Replacements in an antibody Fv against a Haloterrigena protein

The target is a halobacterial output domain-containing protein from Haloterrigena, or possibly one domain of it: MSRSQSSPITTEVVKEVAEQENVEPVELPPLYNAVDPASLEDLFDSSNSDVQVTFSYLEYQITVSDSGSIEVSLTQ

The starting Fv, numbered sequentially along each chain, is: VH: QVQLQESGPGLVAPSQSLSITCTVSGFSLRYYNVNWVRQPPGKGLEWLGMITDGDRYNYNSALKSRLSISKDNSKSQVFLKMNSLHTDDTARYYCARVGYNTFLYWGQGTTLTVSS VL: DIVLTQSPASLSASVGETVTITCRASGNIYDDLAWYQQKQGKSPQLLVYSADDLLDGVPSRFSGSGSGTQYSLKINSLQPEDFGSYYCQHVTYYSVTFGGGTKLEIK

Computed backbone of the complex, before any changes:
């Protein structure tokens, strides 16, 4: 999944997980228990960044990149 | 089905201590953080603090020396304690669940009056 | 810590008017901004999350916008039930910040 230029990557992660859970985003637990959203956005705003970040959120393993791609998989 | 309910003493004298309990249902305190917010009469919302899973505690820096938040997961309860009360602590006290970046679920609030 | 500066502090308007309330953040908050309505004697109620996402069940006359450090709540065709106070909010791992509030009075 690619994020749009106008949407933060963290918002897109939560929306993707909400779709997987079949709930509204506001029903999900805080993303900051899994990763610091501001730090992630700052990292990806860097013009010299070429990184992927992997973290767990609920029962999912999330991988995001500075290109805006998002991979969501069950950890089992 | 998500519910939060505050219960507290209503009226306390200055210099005494406050204890308010937030009883929750419909969600796990393992995944969701409960926050405390107060609102003096006619004024805005003031965040007091939160407790997350593990031993993390984050408090409003102005109140940190008087404030303690704890929880009991087996009873589904979160506790707010505040020492050395002033009349300025008169307010409605809320607990709220933090979900993704918002407080969707709030308790009804409980009023504390600090008066001689 | 992020500081939210909300304006105006109070506002009077007539039914049918369109009003706009603003919230300025002291640093980039990456659209992590919510808007709440609070009626007298009630708990705050979420209207908008993530800057521009309207909560299901909130009337479509409410809309949020903005990015970076500048955000707005717009109420089209103001109704009598829209009277009350409005707050913006930002949540981080370390703290929660509310704007100072806007009291909306219907003429």
């Amino acid at each position: 999944m690619s994020r749009s230029q106008s949407s933060p990557i963290t918002t897109e992660v939560v929306k993707e997980v909400a779709e997987q859970e079949n709930v509204e985003p506001v029903e999900l637990p805080p993303l900051y228990n899994a990763v610091d959203p501001a730090s992630l956005e700052d990292l990806f705003d860097s013009s010299n960044s070429d990184v992927q970040v992997t973290f767990s959120y609920l029962e999912y393993q999330i991988t995001v990149s500075d290109s805006g791609s998002i991979e969501v998989s069950l950890t089992q | 089905q998500v519910q939060l309910q505050e219960s507290g003493p209503g009226l306390v004298a200055p210099s005494q201590s406050l204890s308010i309990t937030c009883t929750v249902s419909g969600f796990s305190l393992r995944y969701y953080n409960v926050n405390w917010v107060r609102q003096p009469p006619g004024k805005g919302l003031e965040w007091l603090g939160m407790i997350t899973d593990g031993d993390r505690y984050n408090y409003n820096s102005a109140l940190k020396s008087r404030l303690s938040i704890s929880k009991d997961n087996s009873k589904s309860q979160v506790f707010l304690k505040m020492n050395s009360l002033h009349t300025d602590d008169t307010a409605r006290y809320y607990c709220a669940r933090v979900g993704y970046n918002t407080f969707l679920y709030w308790g009804q609030g409980t009023t504390l009056t600090v008066s001689s | 810590d992020i500081v939210l500066t909300q304006s105006p502090a109070s506002l009077s308007a007539s039914v049918g008017e369109t009003v706009t309330i603003t919230c300025r953040a002291s640093g980039n908050i990456y659209d992590d901004l919510a808007w709440y309505q609070q009626k007298q004697g009630k708990s705050p109620q979420l209207l908008v999350y993530s800057a521009d996402d309207l909560l299901d069940g909130v009337p479509s006359r409410f809309s949020g916008s903005g990015s970076g450090t500048q955000y707005s709540l717009k109420i089209n065709s103001l109704q009598p039930e829209d009277f009350g106070s409005y707050y913006c909010q930002h949540v981080t791992y370390y703290s929660v910040t509310f704007g100072g509030g806007t009291k909306l009075e219907i003429k």

All structures and binding changes here are computed predictions, not measurements.

Trial 1. VH Y100F + VL L55I + VL Y93T leaves predicted binding unchanged. In CDR-H3, F100 lacks tyrosine's hydroxyl and its hydrogen bond to target T11, but rests against target T11, V14 and P25 and keeps the backbone hydrogen bond with L28. VL I55 makes fuller contact with target V26, and VL T93 still meets target Y32. The starting design remains the parent.

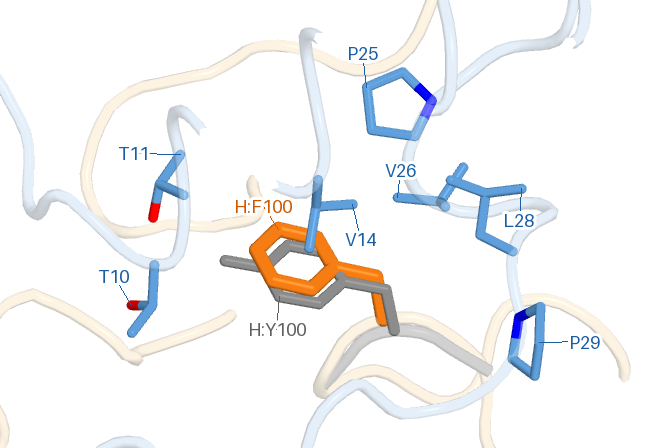
VH Y100F near target T11, V14, P25 and L28, with the old side chain gray, the new one orange and target residues blue. Here and below, any dashes link polar atoms that lie close in one sampled model; the text goes by what most predictions agree on, which may be fewer bonds.

Trial 2. With VL D53S, predicted binding is weaker. This CDR-L2 aspartate forms a salt bridge with target K15, whereas serine finds no lasting partner. Whether the missing charge causes the drop is not established, and the parent stays.

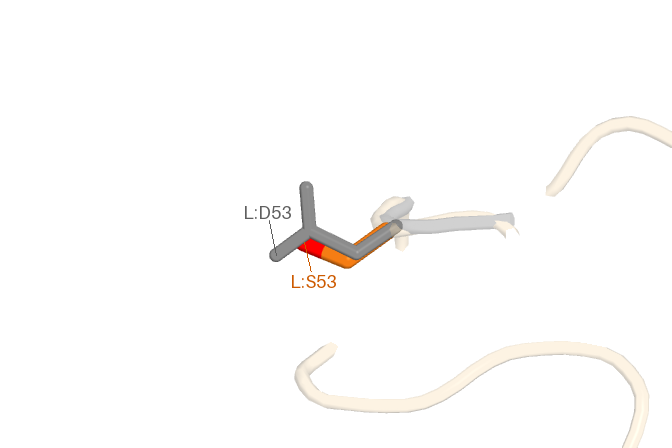
VL D53S, with the old binder laid onto the new pose and no target residue close enough to draw.

Trial 3. VH R97E is predicted to be harmless. The charge reversal in CDR-H3 removes a salt bridge with target E27, while VH Y105 loses E27 and VH Y100 loses its hydrogen bond to target T11. New contacts, from VH Y100 to target L31 and VH N101 to target Y32, may compensate. The replacement is not kept.

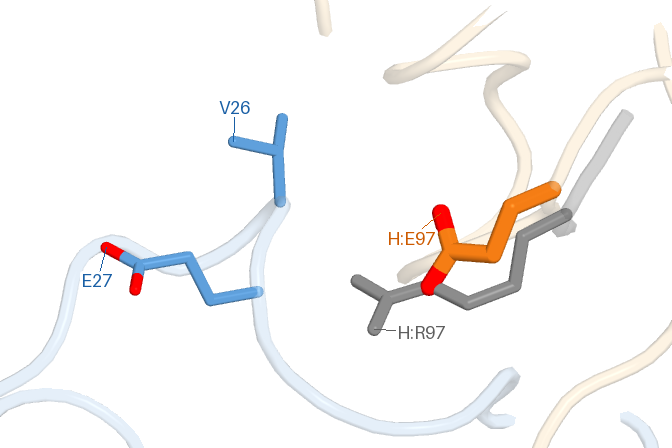
VH R97E beside target V26 and E27.

Trial 4. VH Y31L + VH N33D + VH Y100W comes out ahead in the prediction. In CDR-H1, L31 gives up tyrosine's contacts with target L58 and the N33 backbone bond, and only grazes the surface. VH D33 keeps the hydrogen bond to target Y32 and adds one to target N33. VH W100 trades the hydrogen bond to target T11 for a broad ring over T11, V14 and P25, plausibly suiting this largely nonpolar patch. VL D32 and Y94 also gain contacts. No single replacement can take the credit, and all three enter the new parent.

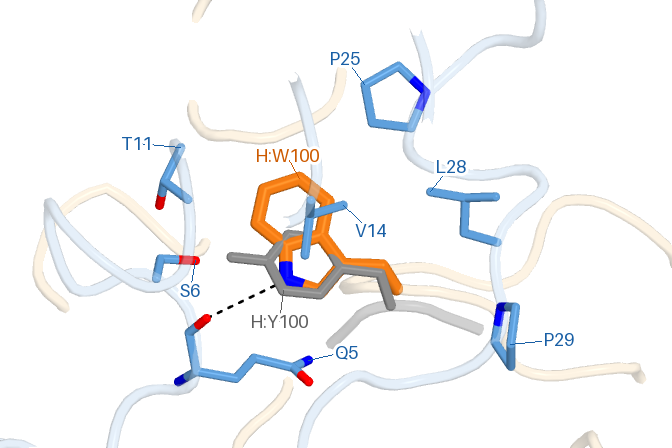
VH Y100W among target T11, V14, P25 and L28.

Trial 5. The predicted effect of VH D53N is neutral. In CDR-H2, asparagine lies against target N33 and hydrogen-bonds to it just as aspartate does, suggesting that this contact needs no charge. The parent keeps D53.

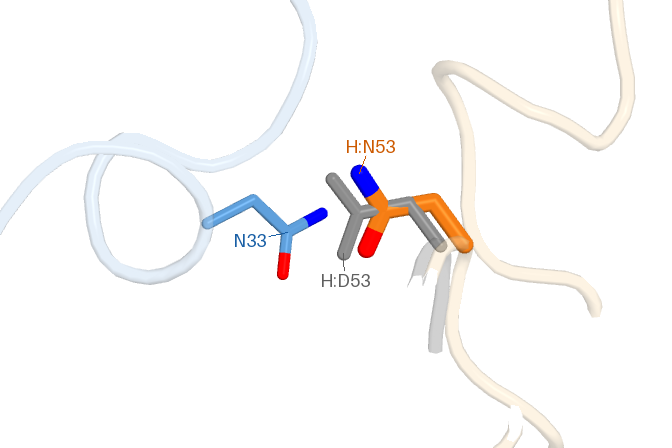
VH D53N next to target N33.

Trial 6. VH G99D reduces predicted binding. The CDR-H3 glycine skims target V26, L28, P29 and P30, whereas aspartate presses against V26. VH V98 gains target P30, but VH R97 loses its bonds to target E27 and VH T102 leaves V26. An acidic side chain probably crowds the loop near the acidic E27, and the parent retains glycine.

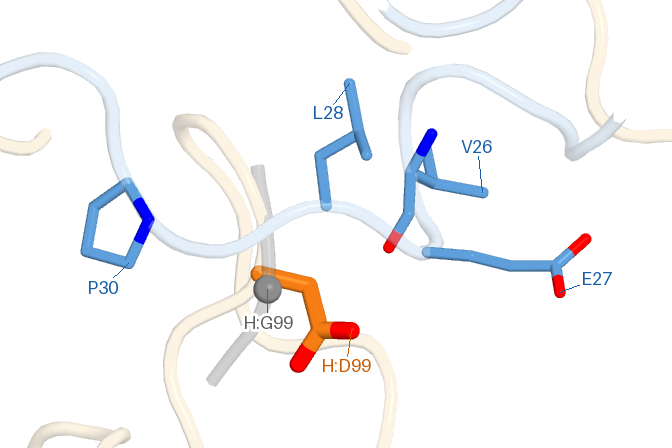
VH G99D near target V26, E27, L28 and P30.

Trial 7. For VH W100H, predicted binding is much weaker. Tryptophan covers target T11, V14 and P25, while the histidine variant cannot be placed reliably, so its contacts are unknown. A smaller, more polar ring may serve this patch poorly compared with tyrosine, phenylalanine or tryptophan. W100 stays.

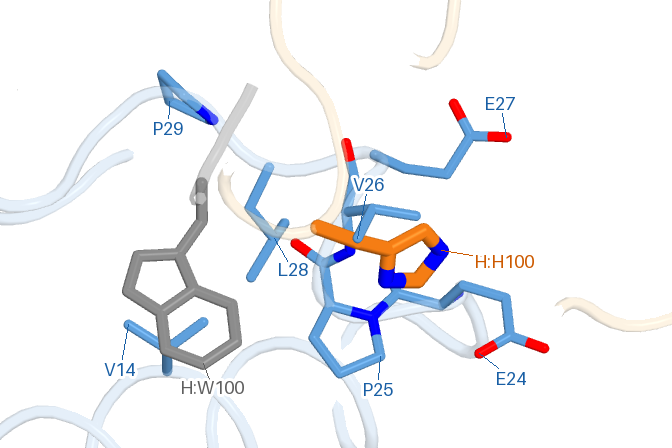
VH W100H near target V14, P25 and L28, with the variant laid onto the parent's pose.

Trial 8. VH D33S + VH L104Y + VL Y93H falls behind in the prediction. VH S33 loses the hydrogen bonds to target Y32 and N33, VH Y104 meets target V26 instead of E27, and VL H93 keeps target Y32 but loses R3. The pose also shifts, separating VL D32 from target S6 and VL D56 from target E24. The cause cannot be isolated, and none of the three is kept.

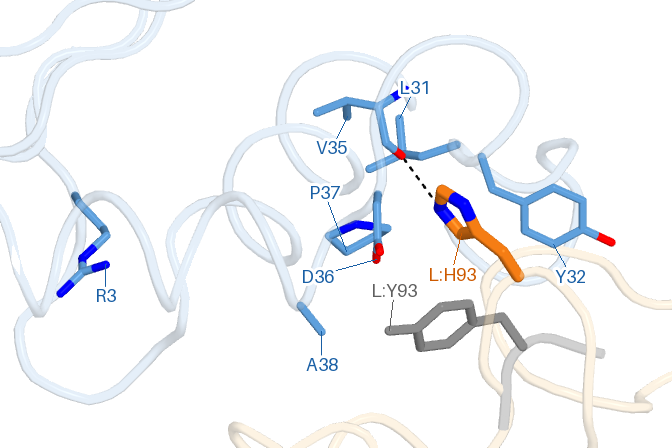
VL Y93H near target R3, Y32, D36 and P37.

Trial 9. VL L55M makes no appreciable difference to predicted binding. The flexible methionine in CDR-L2 contacts target V26, where leucine meets E24. Nearby, VL D56 loses its backbone hydrogen bond to target E24, while VL Y30 and Y93 gain target P8 and D36. These and other shifts seem to balance, and the parent stands.

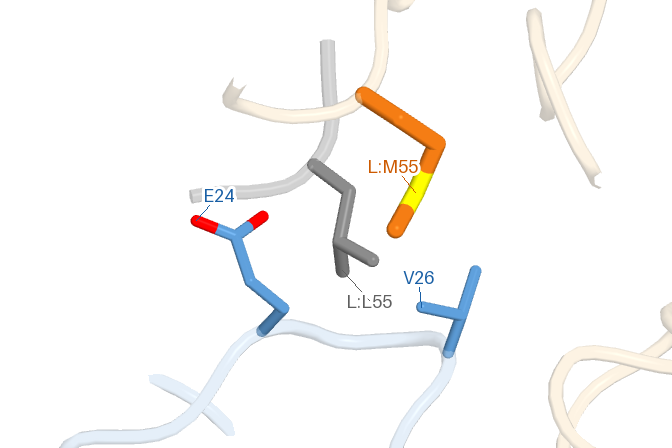
VL L55M with target E24 and V26.

Trial 10. VH D33I + VH N101Y + VL L54M is predicted to be harmful. VH I33 leans on target P30 and Y32 but cannot make aspartate's hydrogen bonds. VH Y101 merely brushes the target, as asparagine does, and VL M54 loses leucine's faint contact with target E24. As in trial 8, the lost bonds at VH 33 are a plausible but unproven cause. The set is discarded.

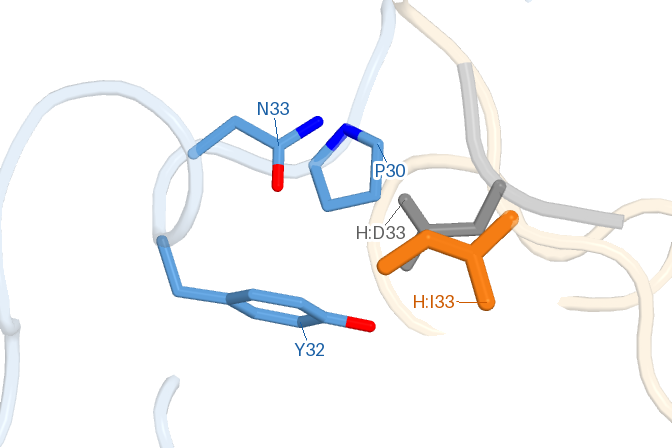
VH D33I beside target P30, Y32 and N33.

Trial 11. With VL D53T, predicted binding is unchanged. Threonine loses the salt bridge with target K15, just as serine does in trial 2, so that bridge appears dispensable in this parent. The contacts do not explain the different outcomes, although the parents differ. D53 remains.

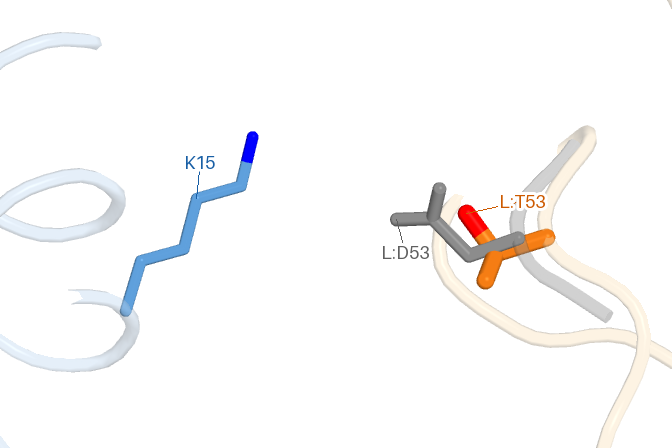
VL D53T near target K15.

Trial 12. VL Y93V improves predicted binding. In CDR-L3, tyrosine contacts target R3 and Y32, while valine sits against Q5 and Y32, and VL V91 gains a backbone hydrogen bond to target Q5. A compact, nonpolar side chain may let the target's N-terminal segment settle closer. This variant becomes the parent.

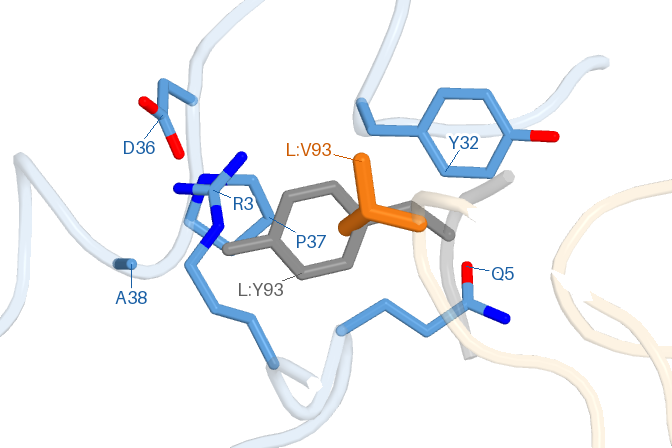
VL Y93V among target R3, Q5, Y32 and P37.

Trial 13. On the new parent, VH G99D has a strongly negative predicted effect. Where glycine makes only glancing contact, aspartate now pushes against target V26 and E27, and both VH R97 and Y105 lose their hold on E27. Because trial 3 tolerates similar losses, crowding or charge repulsion from D99 itself is the likelier cause. Glycine stays.

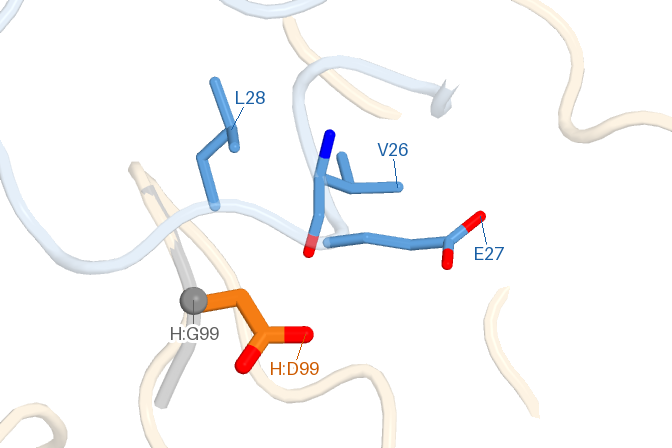
VH G99D near target V26, E27 and L28.

Trial 14. Predicted binding is weaker with VL V93D. Aspartate gains a salt bridge with target R3 but abandons valine's contacts with Q5 and Y32, and VL V91 loses its backbone bond to target Q5. A charge pair with a probably mobile terminus seems a poor trade for that close fit, and the parent keeps V93.

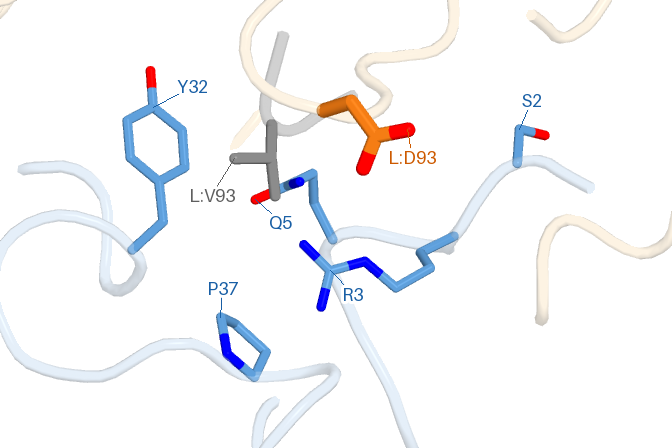
VL V93D near target R3, Q5 and Y32.

Trial 15. VH V98Q makes predicted binding stronger. In CDR-H3, valine hardly reaches target P30 and Y32. The longer glutamine lies along P30 and hydrogen-bonds to Y32, so its reach and polar tip probably both help. The replacement is kept.

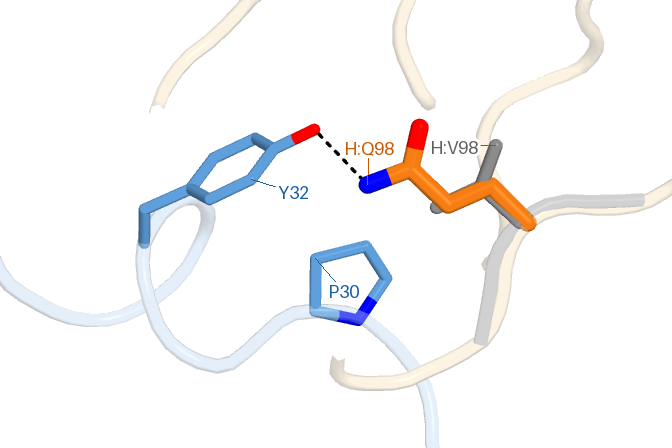
VH V98Q with target P30 and Y32.

The best design carries VH Y31L + VH N33D + VH V98Q + VH Y100W + VL Y93V. Its interface is modelled confidently, and its predicted binding is much stronger than at the start.

Its sequence is: VH: QVQLQESGPGLVAPSQSLSITCTVSGFSLRLYDVNWVRQPPGKGLEWLGMITDGDRYNYNSALKSRLSISKDNSKSQVFLKMNSLHTDDTARYYCARQGWNTFLYWGQGTTLTVSS VL: DIVLTQSPASLSASVGETVTITCRASGNIYDDLAWYQQKQGKSPQLLVYSADDLLDGVPSRFSGSGSGTQYSLKINSLQPEDFGSYYCQHVTVYSVTFGGGTKLEIK

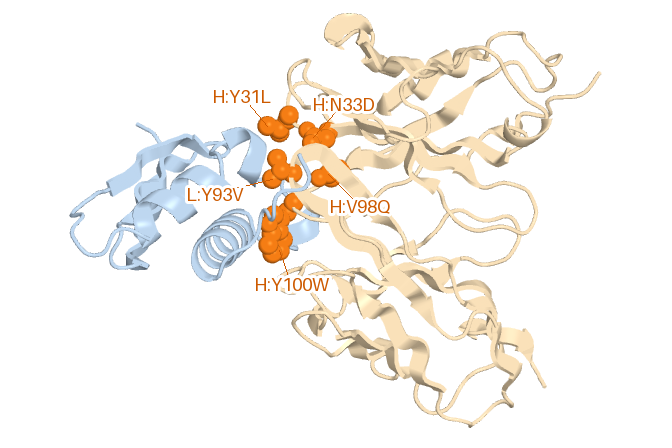
The final complex, with the target pale blue, the binder pale orange and side chains that differ from the start as orange spheres.

Against this target, the predictions favor a large, hydrophobic aromatic ring at VH 100, covering target T11, V14 and P25, with the backbone bonded to L28. Around target Y32 and N33 they favor hydrogen-bonding side chains: glutamine at VH 98, aspartate or asparagine at VH 53 and, less certainly, aspartate at VH 33. At VL 93 they favor a compact valine against target Q5 and Y32. VH Y32, R97 and Y105 engage target E27, and VL Y49 lies over target P25 and V26, though of these only R97 is tested.

The predictions disfavor aspartate in place of VH G99, histidine at VH 100, aspartate at VL 93 and serine at VL 53. Salt bridges are an unreliable guide here: those to target E27 and K15 can be lost without predicted cost, and gaining one to R3 does not make up for a poorer fit.